Refining a nanobody against Ferredoxin-2

A proline, set directly after a cysteine in a loop, marked the site on Ferredoxin-2 where this nanobody was modelled. Around it lay valines, another cysteine and several acidic side chains.

Target sequence: MTYVVTDNCIACKYTDCVEVCPVDCFYEGENTLVIHPDECIDCGVCEPECPADAIRPDTEPGMEDWVEFNRTYASQWPVITIKKDPMPDHKKYDGETGKREKYFSPNPGTGD

Starting nanobody sequence: QVQLVESGGGLVQAGGSLRLSCAASGSIDSILLTGWYRQAPGKERELVAAILSSTGYTYYADSVKGRFTISRDNAKNTVYLQMNSLKPEDTAVYYCAAKVRGRRDRYWGQGTQVTVSS

All structures and binding outcomes here were computed, and none was measured. Residues are numbered sequentially along each chain, without an antibody numbering scheme.

At the start, the binder's CDR1 loop rested Leu32 on target Glu19 and Leu33 on target Val45, while framework Leu47 met that proline, Pro22. CDR2 covered target Val20, Cys43 to Val45, and Glu49. CDR3 reached target Glu19 to Pro22, Asp24 and Asp112. Each variant was built from and compared with the working design, the best one up to that point.

Variant 1. Judged against the working design, changing binder arginine 106 to tyrosine diminished predicted binding. This CDR3 arginine had lain against target Pro22 and hydrogen-bonded to its backbone. With tyrosine, the nanobody could not be placed reliably. A bulky ring may have fitted poorly where a flexible chain had been.

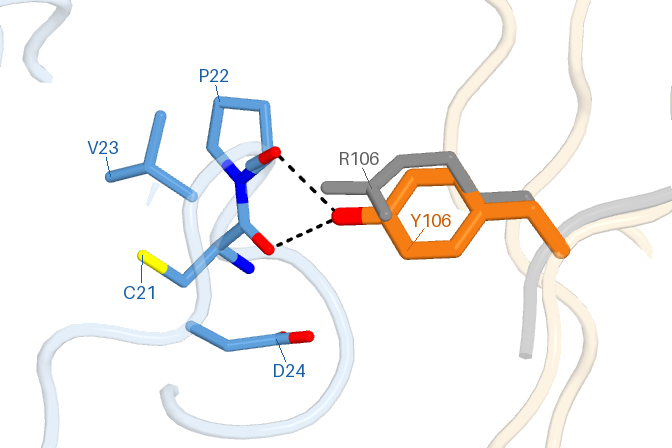
Binder arginine 106 to tyrosine near target Pro22 and Asp24, with the old side chain gray, the new one orange and target residues blue. Throughout, dashed lines are the polar contacts of just the one model drawn; a bond that most other predictions lack is treated as absent in the text.

Variant 2. For binder leucine 52 to methionine, the computed binding verdict was roughly steady. This CDR2 position kept target Val20 and traded Glu49 for Val45, while binder Leu33, Ser54 and Tyr57 each lost a contact. A flexible nonpolar chain apparently suited the valines about as well, and leucine stayed.

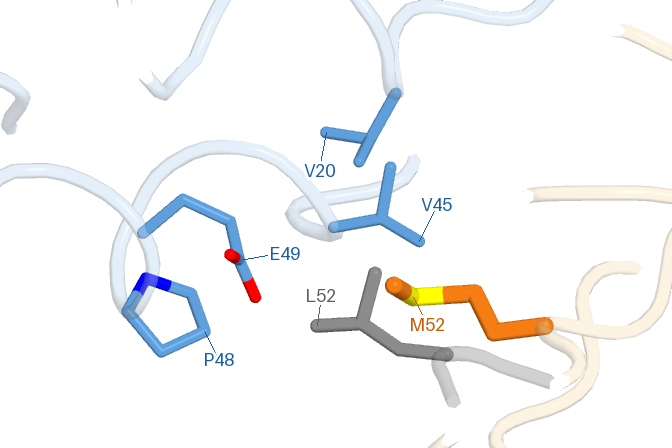
Binder leucine 52 to methionine among target Val20, Val45, Pro48 and Glu49.

Variant 3. With binder leucine 52 to phenylalanine, tyrosine 59 to glutamine and arginine 106 to threonine, affinity was estimated to be far lower than the working design's. The original residues had touched target Val20 and Glu49, Cys43, and Pro22, respectively. No dependable complex emerged, and the damage could not be assigned to one substitution.

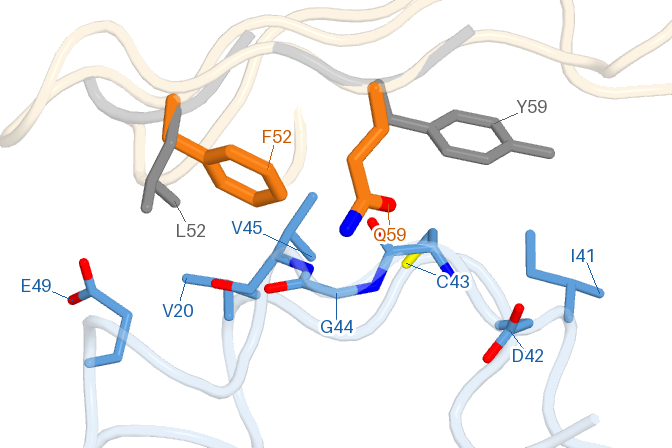
Binder leucine 52 to phenylalanine and tyrosine 59 to glutamine, overlaid on the earlier pose near target Val20, Cys43 and Glu49.

Variant 4. When the binder took on threonine 34 to methionine, tyrosine 57 to glycine and aspartate 105 to tyrosine, its predicted engagement was impaired. Positions 34 and 105 had no lasting target contact before or after. Glycine gave up Tyr57's hydrogen bond to the target Cys43 backbone and its packing against Gly44 and Val45. Binder Leu33, Leu52 and Ser54 also lost contacts, although Tyr37 gained a hydrogen bond to the target Pro22 backbone. The missing ring was a plausible cause, but was never tested alone.

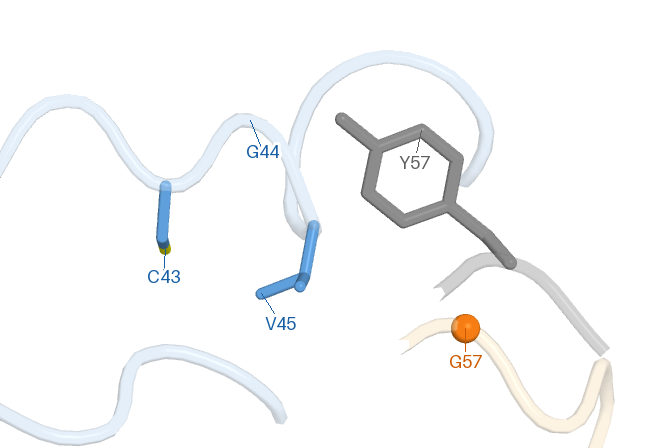
Binder tyrosine 57 to glycine beside target Cys43, Gly44 and Val45.

Variant 5. This variant changed binder arginine 104 to methionine, and modelled affinity decreased. A salt bridge from CDR3 to target Asp112 gave way to packing against Ile82 and Asp112. In this setting, nonpolar contact seemed a poor exchange for paired charges.

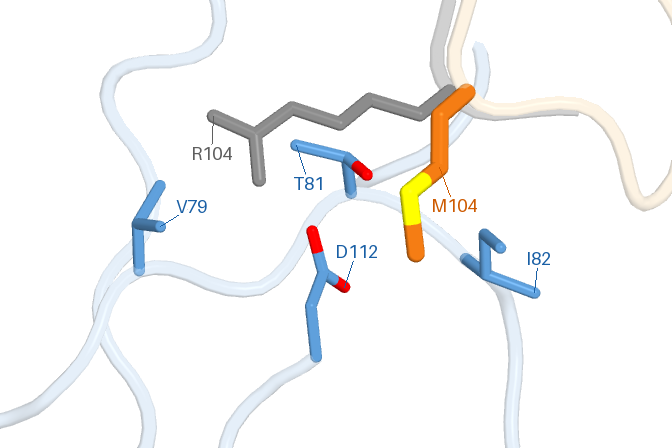
Binder arginine 104 to methionine near target Ile82 and Asp112.

Variant 6. Compared with the working design, binder lysine 99 to arginine improved predicted binding. The CDR3 lysine had formed a salt bridge with target Asp24 and a hydrogen bond to the Cys21 backbone. Arginine kept both and, despite less packing, added hydrogen bonds to the backbones of target Glu19 and Thr81. Its broad guanidinium group probably helped by reaching several oxygens at once. This became the working design.

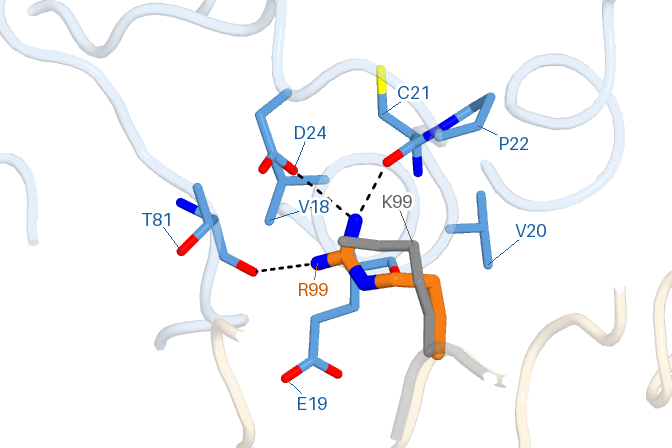
Binder lysine 99 to arginine among target Glu19, Cys21, Asp24 and Thr81.

Variant 7. For binder leucine 52 to isoleucine, serine 54 to isoleucine and arginine 99 to lysine, the computed verdict was much worse binding. Leu52 had by now touched target Val20, Val45, Pro48 and Glu49, but isoleucine reached only Val45. Position 54 lost its hydrogen bond to target Glu49, and lysine kept the Asp24 salt bridge without the backbone bonds. Undoing the previous gain probably contributed, alongside the thinner CDR2 contacts.

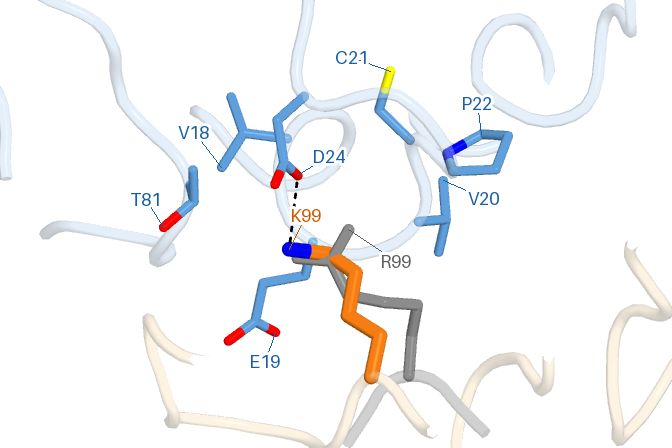
Binder arginine 99 to lysine among target Glu19, Cys21, Asp24 and Thr81.

Variant 8. With binder tyrosine 59 to isoleucine and arginine 99 to tyrosine, estimated affinity was far below the working design's. Tyr59 had leaned on target Cys43, and Arg99 had paired with Asp24. The new arrangement was too uncertain to interpret, though a neutral tyrosine could not have supplied that salt bridge.

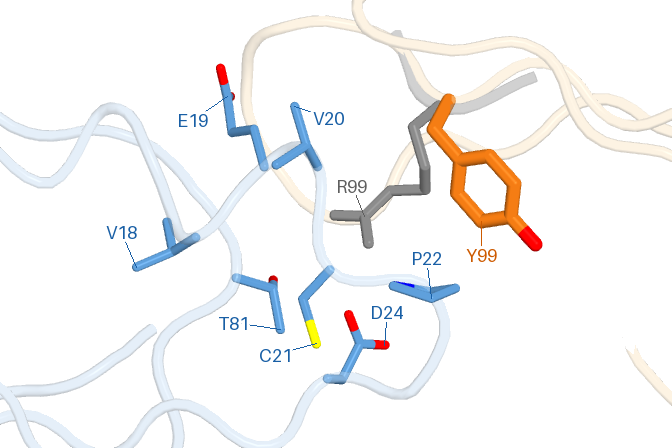
Binder arginine 99 to tyrosine, overlaid on the earlier pose near target Glu19, Cys21 and Asp24.

Variant 9. Once the binder carried tyrosine 59 to methionine and arginine 99 to aspartate, its engagement was expected to be severely impaired. No reliable placement was found. Aspartate would have brought a negative charge near target Glu19 and Asp24, suggesting repulsion, but removing the ring from target Cys43 may also have mattered.

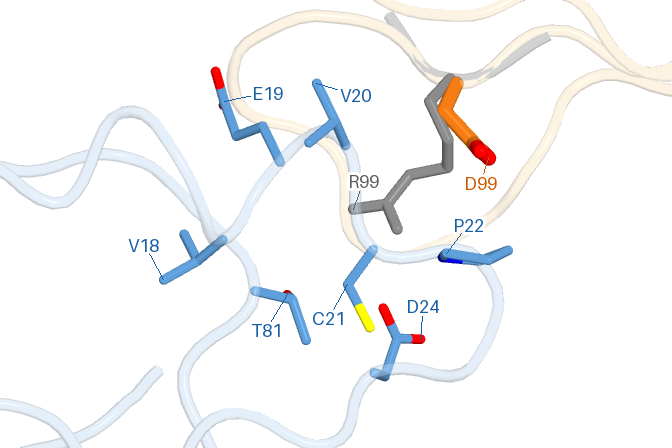
Binder arginine 99 to aspartate, overlaid on the earlier pose near target Glu19 and Asp24.

Variant 10. This variant combined binder serine 53 to asparagine, serine 54 to arginine and threonine 55 to valine, and predicted affinity increased. Within CDR2, position 53 remained without a stable contact. Position 54 exchanged a hydrogen bond to target Glu49 for a salt bridge and also bonded to the Pro48 backbone. Valine settled against Pro48, which threonine had only grazed. Both charge pairing and nonpolar packing may have helped, and all three substitutions were carried forward.

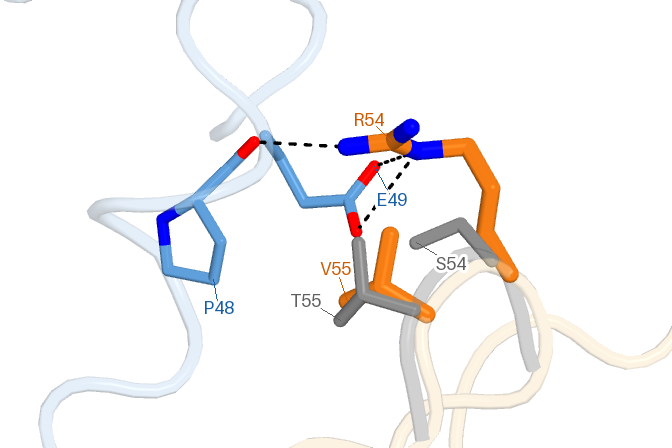
Binder serine 54 to arginine and threonine 55 to valine beside target Pro48 and Glu49.

Variant 11. Judged against the working design, binder leucine 52 to lysine, tyrosine 59 to tryptophan and arginine 104 to histidine greatly diminished predicted binding. The complex could not be modelled with confidence. Lysine would have put a charge among target Val20, Val45 and Pro48, although a larger ring at Cys43 or loss of the Asp112 salt bridge could also have hurt.

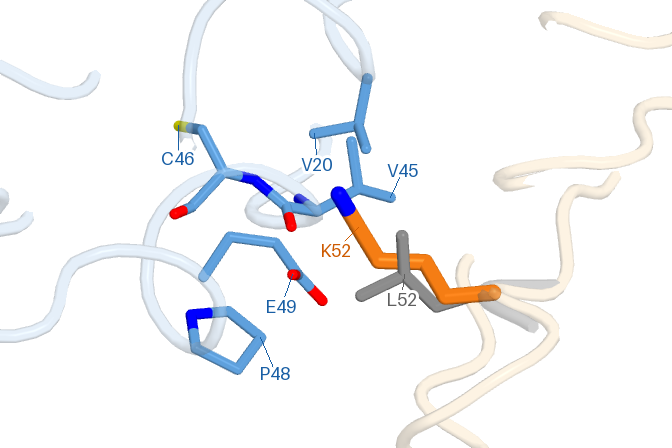
Binder leucine 52 to lysine, overlaid on the earlier pose near target Val20, Val45 and Pro48.

Variant 12. For binder tyrosine 57 to isoleucine, arginine 99 to tryptophan and arginine 104 to glutamate, the computed verdict was sharply worsened binding. No trustworthy complex resulted. The substitutions removed the partners of target Asp24 and Asp112, along with the tyrosine bonded to the Cys43 backbone. A more negative CDR3 probably suited this acidic surface poorly.

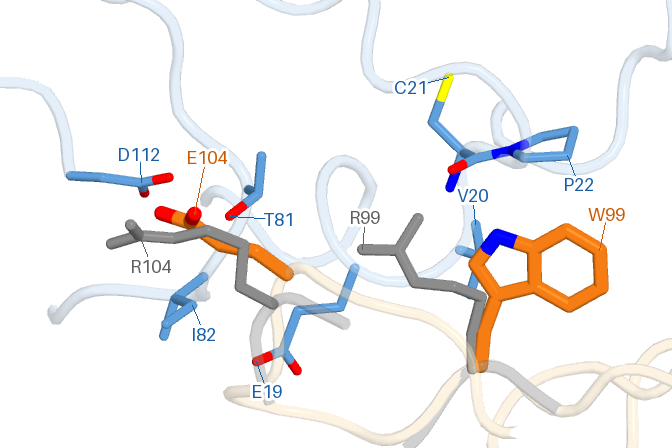
Binder arginine 99 to tryptophan and arginine 104 to glutamate, overlaid on the earlier pose near target Glu19, Thr81 and Asp112.

Variant 13. With binder aspartate 105 to leucine and arginine 106 to proline, affinity was estimated to be higher than the working design's. Neither new residue held a consistent target contact, and the hydrogen bond to the target Pro22 backbone disappeared. However, binder Arg99 gained packing against target Val20 and Cys21. The benefit may have been indirect, with proline restraining CDR3 or the loss of aspartate easing repulsion. Both substitutions entered the working design.

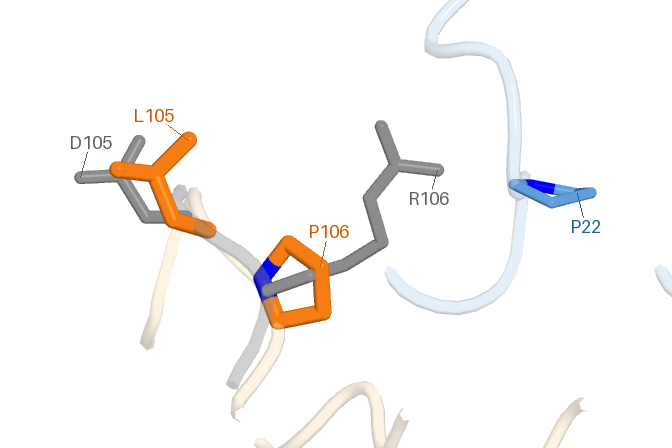
Binder aspartate 105 to leucine and arginine 106 to proline, with target Pro22.

Variant 14. When the binder took on arginine 99 to tryptophan and arginine 104 to tyrosine, its predicted engagement was greatly impaired. Arg99 had bonded to target Asp24 and the Glu19 and Cys21 backbones, while Arg104 now rested on Thr81 instead of pairing with Asp112. The variant had no convincing placement, perhaps because neutral rings could not reproduce the arginines' charge and hydrogen bonding.

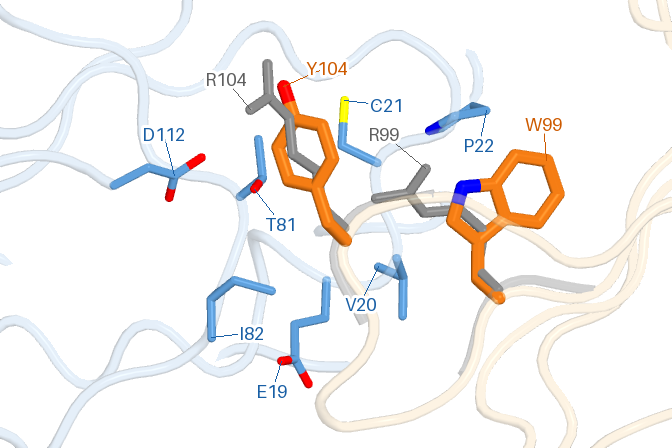
Binder arginine 99 to tryptophan and arginine 104 to tyrosine, overlaid on the earlier pose near target Glu19, Cys21 and Thr81.

Variant 15. This variant changed binder arginine 103 to glutamate, and modelled affinity roughly matched the working design's. Both side chains only brushed target Glu19 and Ile82, which probably explained why this CDR3 position tolerated a charge reversal. Arginine was retained.

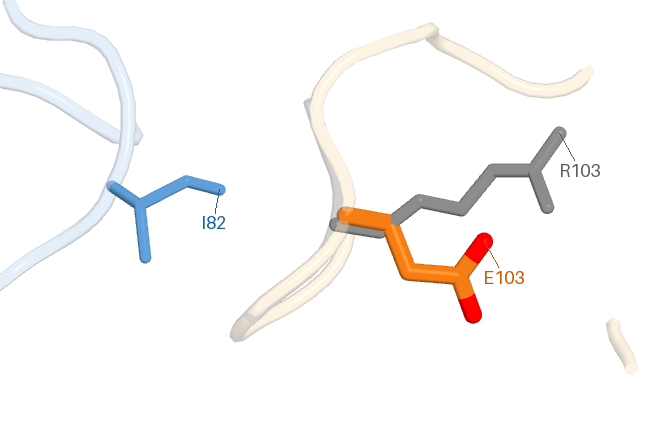
Binder arginine 103 to glutamate near target Ile82.

Variant 16. Set against the working design, binder leucine 32 to phenylalanine and arginine 104 to glutamine greatly diminished predicted binding. Leu32 had lain against target Glu19 and Val20, and Arg104 against Thr81. Without a reliable complex, crowding at CDR1 and loss of positive charge in CDR3 both remained possible explanations.

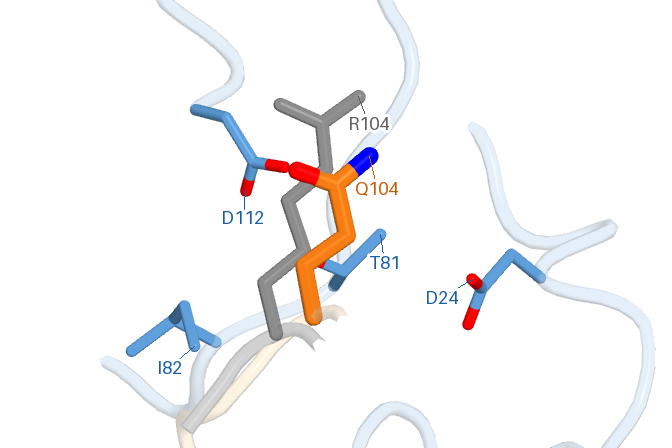
Binder arginine 104 to glutamine, overlaid on the earlier pose near target Thr81, Ile82 and Asp112.

Variant 17. For binder arginine 54 to asparagine, the computed verdict was far weaker binding. The nanobody's placement became uncertain. Shorter and neutral, asparagine presumably could not replace arginine's bonds to target Glu49 and the Pro48 backbone. Serine had served here in earlier designs, however, so those contacts did not fully explain the size of the drop.

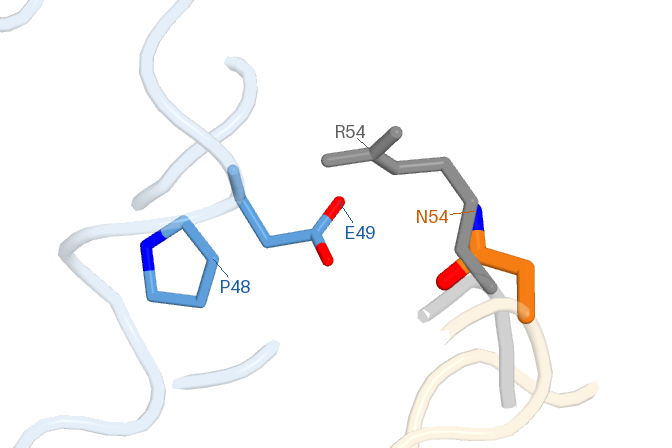
Binder arginine 54 to asparagine, overlaid on the earlier pose beside target Pro48 and Glu49.

Variant 18. With binder leucine 52 to tryptophan, affinity was estimated to be far lower than the working design's. Tryptophan kept target Val20 and Val45, bonded to the Val20 backbone, and traded Pro48 and Glu49 for Pro22 and Cys43. Binder Leu33 shifted from target Val45 to Pro22, and binder Tyr37 and Tyr59 gained contacts, but Arg54 and Val55 lost their hold on target Pro48. The large ring apparently displaced CDR2 at a cost the new contacts did not repay.

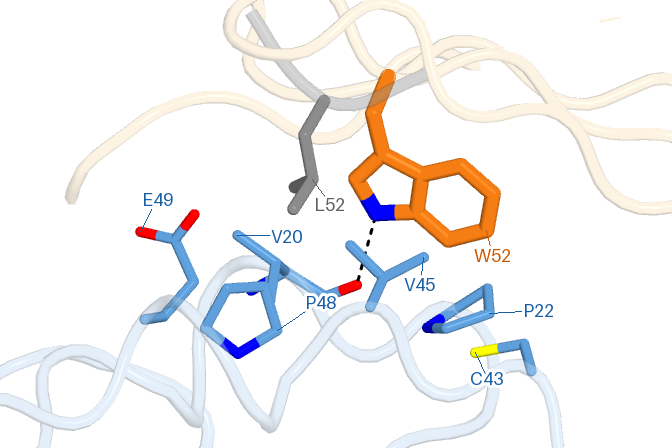
Binder leucine 52 to tryptophan among target Val20, Pro22, Cys43, Val45 and Pro48.

The best design was variant 13, with a confidently modelled interface and predicted binding far better than at the start. It carried serine 53 to asparagine, serine 54 to arginine, threonine 55 to valine, lysine 99 to arginine, aspartate 105 to leucine and arginine 106 to proline.

Final sequence: QVQLVESGGGLVQAGGSLRLSCAASGSIDSILLTGWYRQAPGKERELVAAILNRVGYTYYADSVKGRFTISRDNAKNTVYLQMNSLKPEDTAVYYCAARVRGRRLPYWGQGTQVTVSS

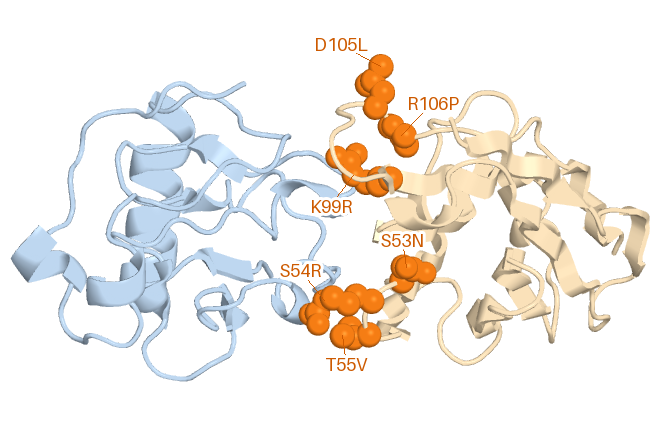
The whole final complex, with the target pale blue, the binder pale orange and side chains that differ from the start as orange spheres.

The predictions favored binder arginines that could reach both an acidic side chain and the target backbone: Arg99 at target Asp24, Glu19 and Cys21, and Arg54 at target Glu49 and Pro48. Single substitutions supported both. Arginine was also preferred at binder position 104, although its partner changed, whereas charge mattered little at 103.

The target's nonpolar patch of Val20, Val45 and Pro48 was best matched by a medium-sized side chain at binder position 52, namely leucine or, in the starting design, methionine. Binder Leu32, Leu33, Leu47, Val55, Tyr57 and Tyr59 completed the packing, though none was tested alone, and Leu105 and Pro106 were favored as a pair.

The predictions disfavored tryptophan at binder position 52, asparagine at 54, methionine at 104 and tyrosine at 106. They also went against every combination that put an aromatic or acidic residue at 99 or replaced the tyrosine at 57 or 59.